# Antibody contacts on a Caldicellulosiruptor cupin barrel

The starting design is an antibody Fv that sits with both variable domains against a Cupin 2 conserved barrel domain protein from Caldicellulosiruptor. All structures and outcomes here come from computational prediction, and none from a laboratory measurement. Residues are numbered sequentially along each chain, not by an antibody scheme.

Target sequence: MPKRNIKEEPVMFGDPGFSSWGIAYYKKGQKNIVERHTHDCDEYYFVLEGKLKVTSEDKEYILEKGDMLWTKMGDFHEIVEALEDTTMFWLEGPLMGKRRKGHQYEL

Starting design: VH: EVQLVESGGGLVQPGGSLRLSCAASGFTLGEWFMSWVRQAPGKGLEWVSVILPSGSISYADSVKGRFTISRHNSKNTLYLQMNSLRAEDTAVYYCARGLNKMDVWGQGTTVTVSS VL: DIVMTQSPSFLSASVGDRVTITCRASQGINRYSVAWYQQKPGKAPKLLIYAGSRLQSGVPSRFSGSGSGTEFTLTISSLQPEDFATYYCQQVDDDYRSTFGQGTKLEIK

Folding the sequences together gives this model.
Amino acid sequence: MPKRNIKEEPVMFGDPGFSSWGIAYYKKGQKNIVERHTHDCDEYYFVLEGKLKVTSEDKEYILEKGDMLWTKMGDFHEIVEALEDTTMFWLEGPLMGKRRKGHQYEL
Amino acid sequence: EVQLVESGGGLVQPGGSLRLSCAASGFTLGEWFMSWVRQAPGKGLEWVSVILPSGSISYADSVKGRFTISRHNSKNTLYLQMNSLRAEDTAVYYCARGLNKMDVWGQGTTVTVSS
Amino acid sequence: DIVMTQSPSFLSASVGDRVTITCRASQGINRYSVAWYQQKPGKAPKLLIYAGSRLQSGVPSRFSGSGSGTEFTLTISSLQPEDFATYYCQQVDDDYRSTFGQGTKLEIK
């Protein structure tokens, strides 16, 4: 159930204790954008414009404008391809006071 | 109801070939990582192969070069082509949905490689 | 390939016991790549735990998974009659290759 569309059902954010957030832009045809990985926290993608192919928990999803993806801590996920010019808002956290290996974040 | 049903197992001589099928229902097979896992009589589980939605494939070293995983998305079916079969390939073959999280399994189909 | 070594290979226990099964990886691995499966005779495996510690839907909360680095455990907090089965750990590497442990057979004492 990681994919949601606000036009099909009400969507509520989880715990507001986010550690970081940002906006990413990908050009149509861009591939292998983010290789398969995990996080030590939850992560949320919101597609603001465009169309993005992702995988999460061994399943492929196509995310369009208004879609959200929720990847829980420890879920393997990947951003495979931008099928259109895509703008995505993302959030991640909480890290529960911990720092990521290889990251320089303050929590 | 989400279901996987394997078929195509049987008795085959060493060096022979066999094609296994796995029919999926209740979900779109082409959207998922799909695996084959086998279990020799009285032995543990052995992962065999995976095919990703992208078409990318990985194999266990024990079968690489002899086995080919494939799928037919419009038939919602996964396949395992097994060539150059050996006695040690004797096992129950399961198809499973996923790789990191194999949450749906078929009942298995038995392959016996014997002269 | 990464070898997953389970211990013990065989375990005898009584209903109500706390049971721990260990899986050791031949090198450090991503703890979130670890899953645990239960298999009863003549049946397909059933997923219990994935992402190292997350309980699969419909699995009783007496099952739990933990570990990091090279050592991972499945714990059954209070053994029930239906828990007598064979248990397997699994890992998946960065190349989409997977290995299972050899299995642990859990029998009634």

The heavy chain gathers around the target's Asp58, a loop residue that hydrogen-bonds to the backbone of heavy Phe33, Leu99, Asn100 and Lys101. Heavy Glu31, Trp32 and Pro53 meet the adjoining strand at target Lys59 and Glu60. The light chain covers the target loop from Lys72 to Phe76 and reaches Arg36 and Thr38. Each trial modifies the working design, meaning the best so far, and is compared with it.

## The Asp58 loop and its surroundings

Trial 1 puts serine in place of heavy Phe33, asparagine in place of light Arg54, glycine in place of light Val92 and tryptophan in place of light Tyr96. The set is a heavy loser for predicted binding. No reliable pose emerges, so the new contacts are unknown. The changes remove a ring lying against target Thr55 and Asp58, an arginine paired with Asp75 and a tyrosine hydrogen-bonded to Glu78, but their effects cannot be separated.

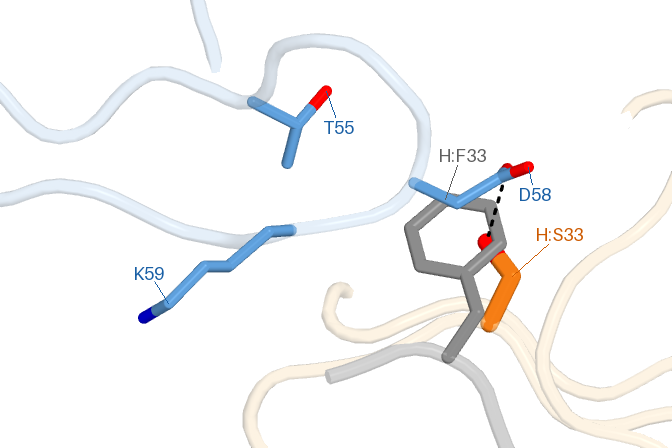
Serine in place of heavy Phe33 near target Thr55, Asp58 and Lys59, with the old side chain gray, the new one orange and target residues blue. Each close-up shows one of several predicted models, with close polar atoms joined by dashes; the description keeps to bonds found in a majority of the models.

Trial 2 puts tyrosine in place of heavy Asn100, glutamine in place of light Arg54 and histidine in place of light Asp94. With these, the binder is expected to bind much worse, and it has no dependable placement. Heavy Asn100 lies in CDR-H3 between target Asp58 and Phe76, where a ring needs more room, while glutamine cannot keep the salt bridge to Asp75. Light Asp94 only grazes target Arg36.

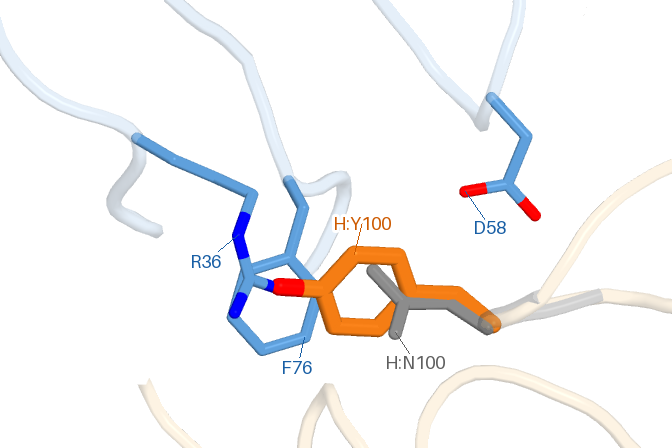
Tyrosine in place of heavy Asn100, overlaid on the earlier pose with target Arg36, Asp58 and Phe76.

Trial 3 has threonine in place of heavy Glu31, tyrosine in place of heavy Phe33 and phenylalanine in place of light Tyr50. It is a comparable predicted hit, and the starting design is retained. Heavy Thr31 trades the salt bridge with target Lys59 for a hydrogen bond and keeps the backbone bond to Glu60. Heavy Tyr33 holds Asp58 but leaves Thr55, and light Phe50 remains marginal. The light chain loses hydrogen bonds to Thr38 and Met73, yet the combination appears tolerated.

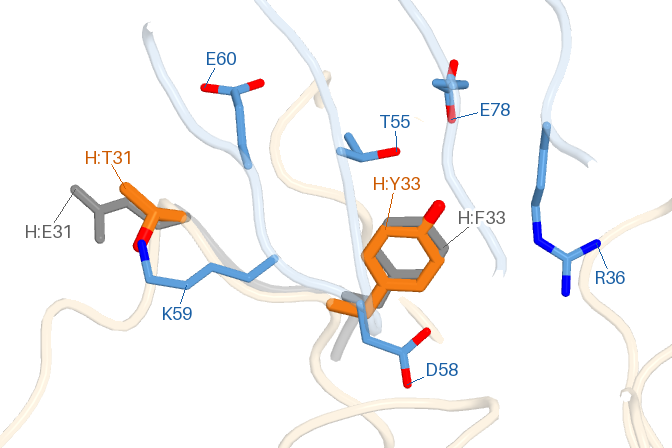
Tyrosine in place of heavy Phe33 and threonine in place of heavy Glu31, with target Thr55, Asp58, Lys59 and Glu60.

Trial 4 has tyrosine in place of heavy Trp32, arginine in place of heavy Phe33, asparagine in place of light Ala51 and glutamine in place of light Asp93. Next to the working design, it is predicted to bind worse. Heavy Tyr32 still rests on target Lys59, and the other new residues add hydrogen bonds to Glu57, Gly74 and Arg36. However, heavy Arg33 brings positive charge close to target Arg36, and light Tyr96 no longer lies against that arginine. Repulsion may contribute.

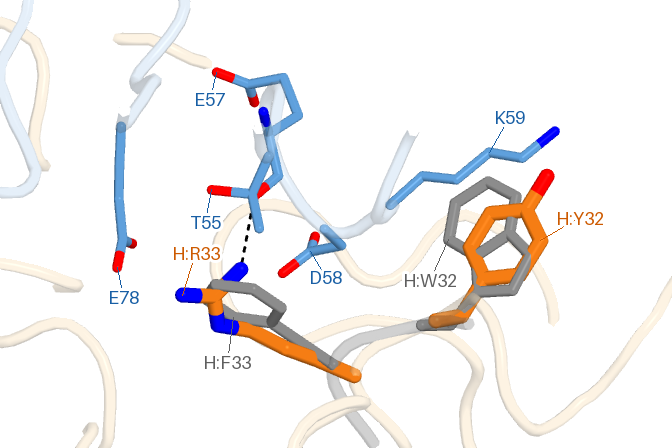
Arginine in place of heavy Phe33 and tyrosine in place of heavy Trp32, with target Thr55, Glu57, Asp58 and Lys59.

Trial 5 tests tyrosine in place of heavy Asn100 alone. The prediction is that this renders the binder far less potent. The original contacts with target Asp58 and Phe76 give way to an unresolved pose, so in the starting design this change is enough to unsettle the modelled complex.

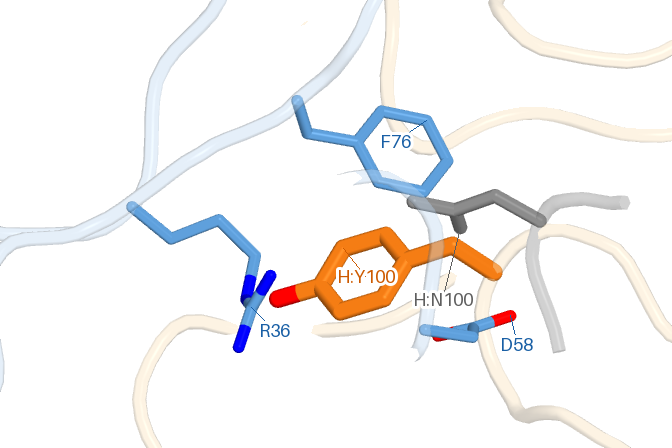
Tyrosine in place of heavy Asn100, with target Arg36, Asp58 and Phe76.

Trial 6 combines tyrosines in place of heavy Phe33 and Asn100 with glutamine in place of light Arg54 and glutamate in place of light Asp93. This is a winner for predicted binding and becomes the working design. Heavy Tyr100 keeps the backbone bond to target Asp58, lies against Asp58 and Phe76, and hydrogen-bonds to Arg36 and Glu106. Heavy Tyr33 stays on Asp58. Light Gln54 retains the bond to the Met73 backbone while giving up Lys72 and Asp75, and light Glu93 just brushes Glu106.

Tyrosine at heavy 100 therefore depends on context. Comparison with trials 2 and 5 suggests that heavy Tyr33 or light Glu93 helps accommodate it, although the contacts do not show how.

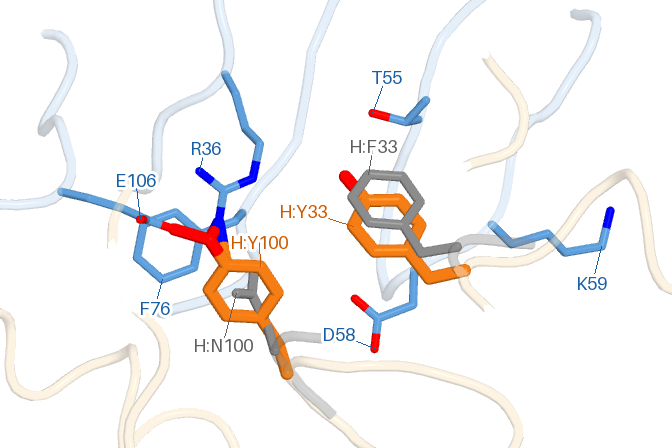
Tyrosines in place of heavy Asn100 and Phe33, with target Arg36, Asp58, Phe76 and Glu106.

## The surface around Phe76 and Arg36

Trial 7 puts asparagine in place of light Tyr32. With it, the binder is expected to bind worse. The CDR-L1 tyrosine spreads across target Thr38, Asp40, Met73, Gly74 and Phe76. Asparagine gains a hydrogen bond to Thr38 but loses Asp40 and Met73, suggesting that broad coverage matters more here than an extra polar contact.

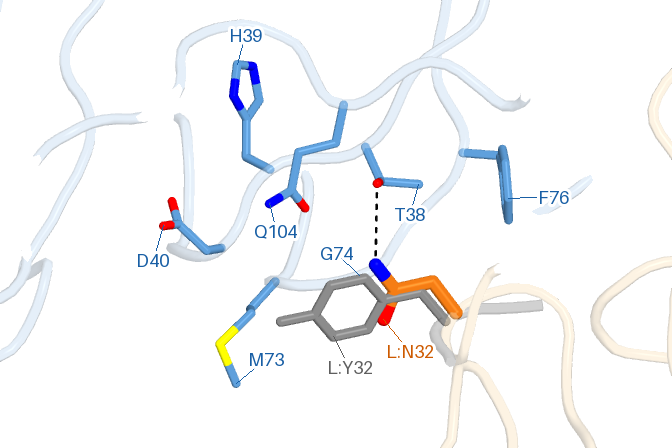
Asparagine in place of light Tyr32, with target Thr38, Asp40, Met73, Gly74 and Phe76.

Trial 8 puts valine in place of heavy Tyr100 and gives a weaker predicted hit. Valine preserves the backbone bond to target Asp58 and still touches Phe76, but loses the packing against Asp58 and the hydrogen bonds to Arg36 and Glu106. Once accommodated, tyrosine seems to earn its place through its reach and hydroxyl group.

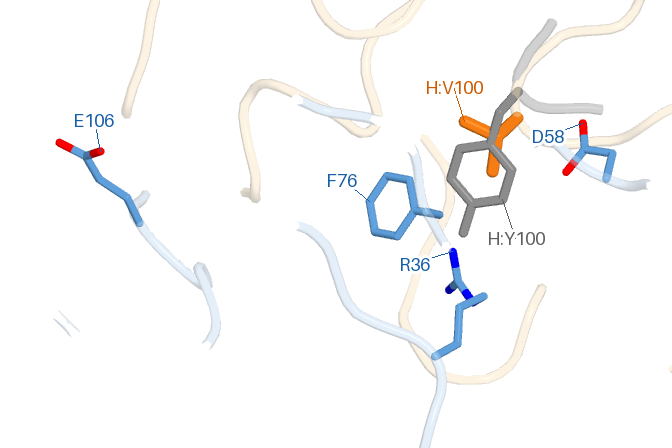
Valine in place of heavy Tyr100, with target Arg36, Asp58, Phe76 and Glu106.

Trial 9 puts histidine in place of light Asp94. Next to the working design, this variant is predicted to bind better, and it is carried forward. The CDR-L3 aspartate has a backbone bond to target Glu106 but sets two negative charges close together. Histidine stays against Glu106 and instead hydrogen-bonds to Arg36 through both backbone and side chain. Relief of repulsion and the new bonds probably both help.

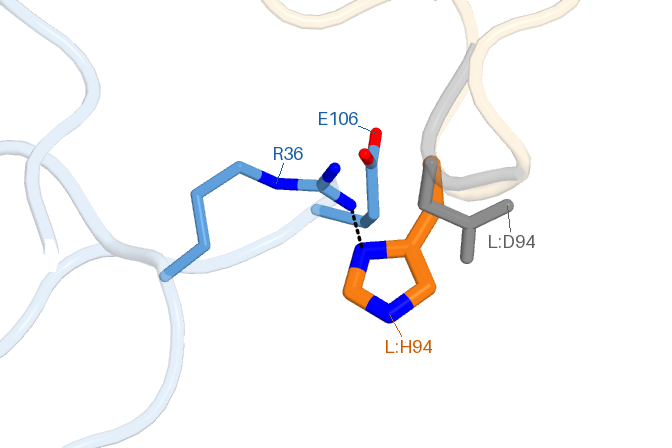
Histidine in place of light Asp94, with target Arg36 and Glu106.

Trial 10 has lysine in place of heavy Tyr33, methionine in place of light Asn30 and valine in place of light Tyr96. In the prediction, these render the binder far less potent. Heavy Lys33 adds a salt bridge to target Asp58, and light Met30 exchanges a hydrogen bond to the Tyr105 backbone for packing against Gln104 and Tyr105. Light Val96 loses the tyrosine's hold on Arg36 entirely, and light Ser33 leaves Phe76. The losses apparently outweigh the gains, though no single change can be blamed.

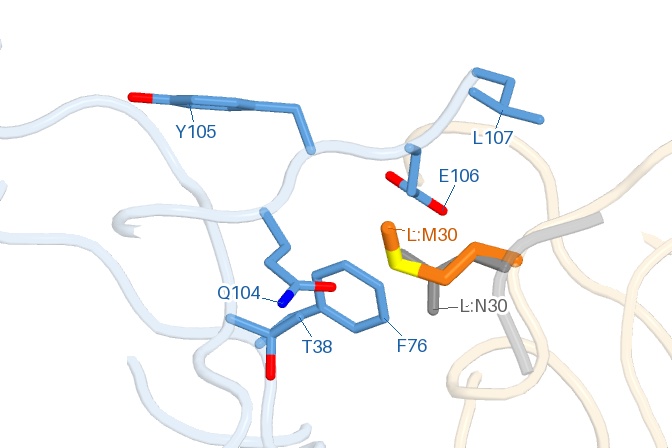
Methionine in place of light Asn30, with target Phe76, Gln104 and Tyr105.

## The light framework and outer loops

Trial 11 has glycine in place of heavy Asp103, tryptophan in place of light Tyr50 and asparagine in place of light Asp95. The set is a winner for predicted binding and becomes the working design. At framework position 50, tyrosine only skims target Glu57 and Lys72, whereas the larger tryptophan rests against both and against Asp75. Heavy 103 makes no lasting contact before or after, and light Asn95 comes just within reach of Arg36. The added packing is the most visible explanation, but removing two negative charges could also matter.

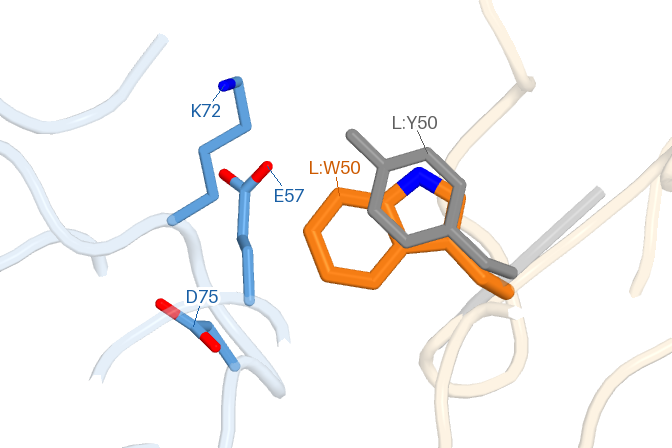
Tryptophan in place of light Tyr50, with target Glu57, Lys72 and Asp75.

Trial 12 puts aspartates in place of light Asn30 and Arg31, and phenylalanine in place of light Tyr96. With these, the binder is expected to bind worse. Light Asp31 removes a like-charge encounter with target Lys98 but forms no stable contact. Light Asp30 and Phe96 keep their packing on Phe76 and Arg36, respectively, while losing hydrogen bonds to the Tyr105 backbone and Arg36. Those missing bonds are a plausible cause.

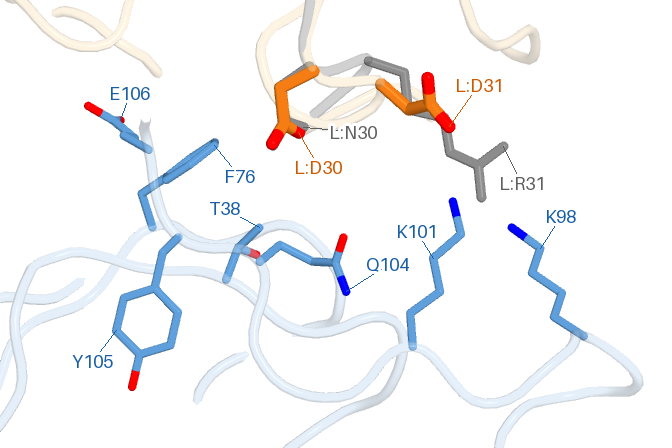
Aspartates in place of light Asn30 and Arg31, with target Phe76, Lys98 and Tyr105.

## The Lys59 strand and the central loops

Trial 13 puts tyrosine in place of heavy Pro53 and gives a weaker predicted hit. Proline in CDR-H2 touches target Glu60; tyrosine keeps that contact, reaches Thr55 and hydrogen-bonds to Glu78. These gains do not explain the result. Proline's rigid backbone may help shape the loop.

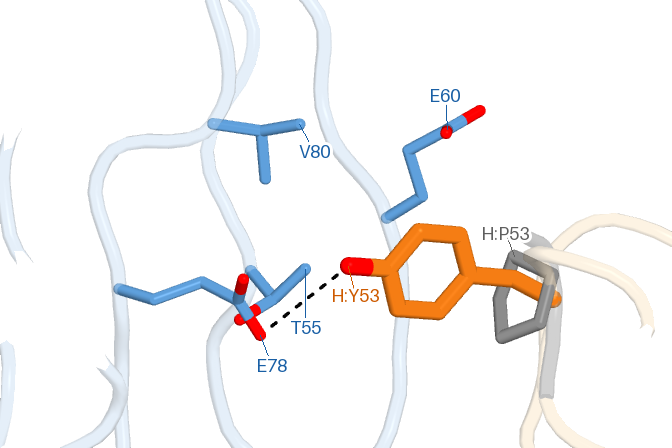
Tyrosine in place of heavy Pro53, with target Thr55, Glu60 and Glu78.

Trial 14 has aspartate in place of heavy Glu31, serine in place of heavy Gly98, aspartate in place of light Arg31 and proline in place of light Tyr96. Next to the working design, it is predicted to bind far worse, with no credible pose. The changes shorten the salt-bridge partner of target Lys59, add bulk near Asp58, reverse a charge near Lys98 and remove the ring on Arg36. Their shares of the loss are unknown.

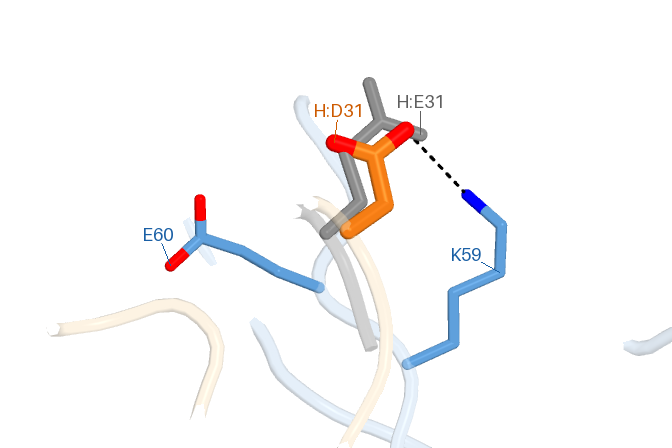
Aspartate in place of heavy Glu31, with target Lys59 and Glu60.

Trial 15 puts aspartate in place of heavy Trp32. This is predicted to render the binder far less potent, and its position on the target becomes uncertain. The CDR-H1 tryptophan lies over target Asp58 and Lys59. Aspartate probably both strips away that cover and brings negative charge toward an acidic loop.

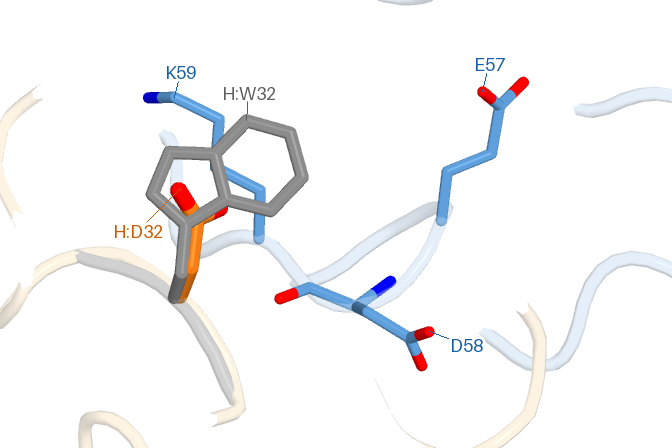
Aspartate in place of heavy Trp32, overlaid on the earlier pose with target Glu57, Asp58 and Lys59.

Trial 16 has aspartate in place of heavy Gly98, tyrosine in place of light Ser33 and alanine in place of light Asn95. The set is a heavy loser for predicted binding and yields no trustworthy pose. Heavy Gly98 borders target Asp58, where another acid could be repelled, and light Ser33 abuts Phe76, where a ring may not fit. Light Asn95 has only a faint contact with Arg36 to lose. None of these effects is isolated.

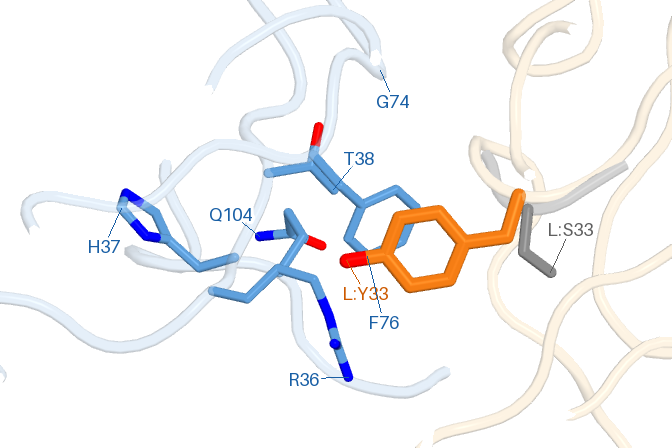
Tyrosine in place of light Ser33, overlaid on the earlier pose with target Arg36, Thr38, Gly74 and Phe76.

## The whole interface

The best design is the one from trial 11. It differs from the start at heavy Tyr33, Tyr100 and Gly103 and at light Trp50, Gln54, Glu93, His94 and Asn95. It is predicted to bind far better than the starting design, with moderate confidence in the modelled interface.

Final design: VH: EVQLVESGGGLVQPGGSLRLSCAASGFTLGEWYMSWVRQAPGKGLEWVSVILPSGSISYADSVKGRFTISRHNSKNTLYLQMNSLRAEDTAVYYCARGLYKMGVWGQGTTVTVSS VL: DIVMTQSPSFLSASVGDRVTITCRASQGINRYSVAWYQQKPGKAPKLLIWAGSQLQSGVPSRFSGSGSGTEFTLTISSLQPEDFATYYCQQVEHNYRSTFGQGTKLEIK

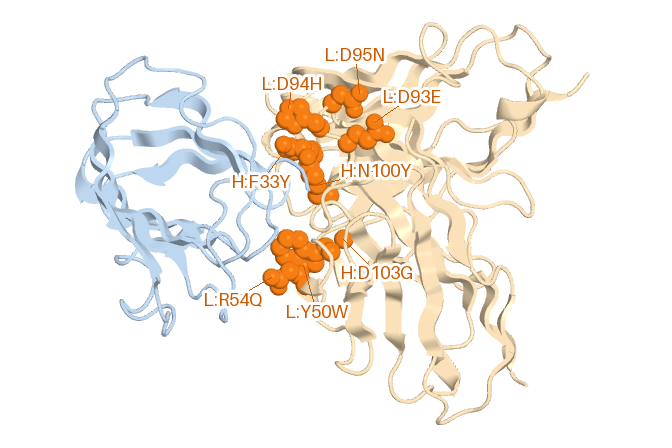
The final complex, with the target pale blue, the binder pale orange and side chains that differ from the start shown as orange spheres.

The predictions favor a binder that holds target Asp58 with backbone bonds from heavy 33 and 99 to 101, and surrounds it with aromatic rings at heavy 32, 33 and 100. Tyrosine at heavy 100 is favored only alongside its companion changes from trial 6. Along the adjoining strand, heavy Glu31 supplies a polar partner for Lys59, and proline is preferred to tyrosine at heavy 53.

On the light side, the predictions favor a broad ring at 32 over the Met73 to Phe76 loop, and hydrogen-bonding rings at 94 and 96 for target Arg36. Tryptophan at light 50, asparagine at light 30 and small residues at light 33 and heavy 98 also appear suitable, though these positions, like light 96, are only ever changed in combination. The predictions argue against acids at heavy 32 or beside target Glu106, possibly against positive side chains at heavy 33, and against giving up aromatic coverage for an extra hydrogen bond or salt bridge.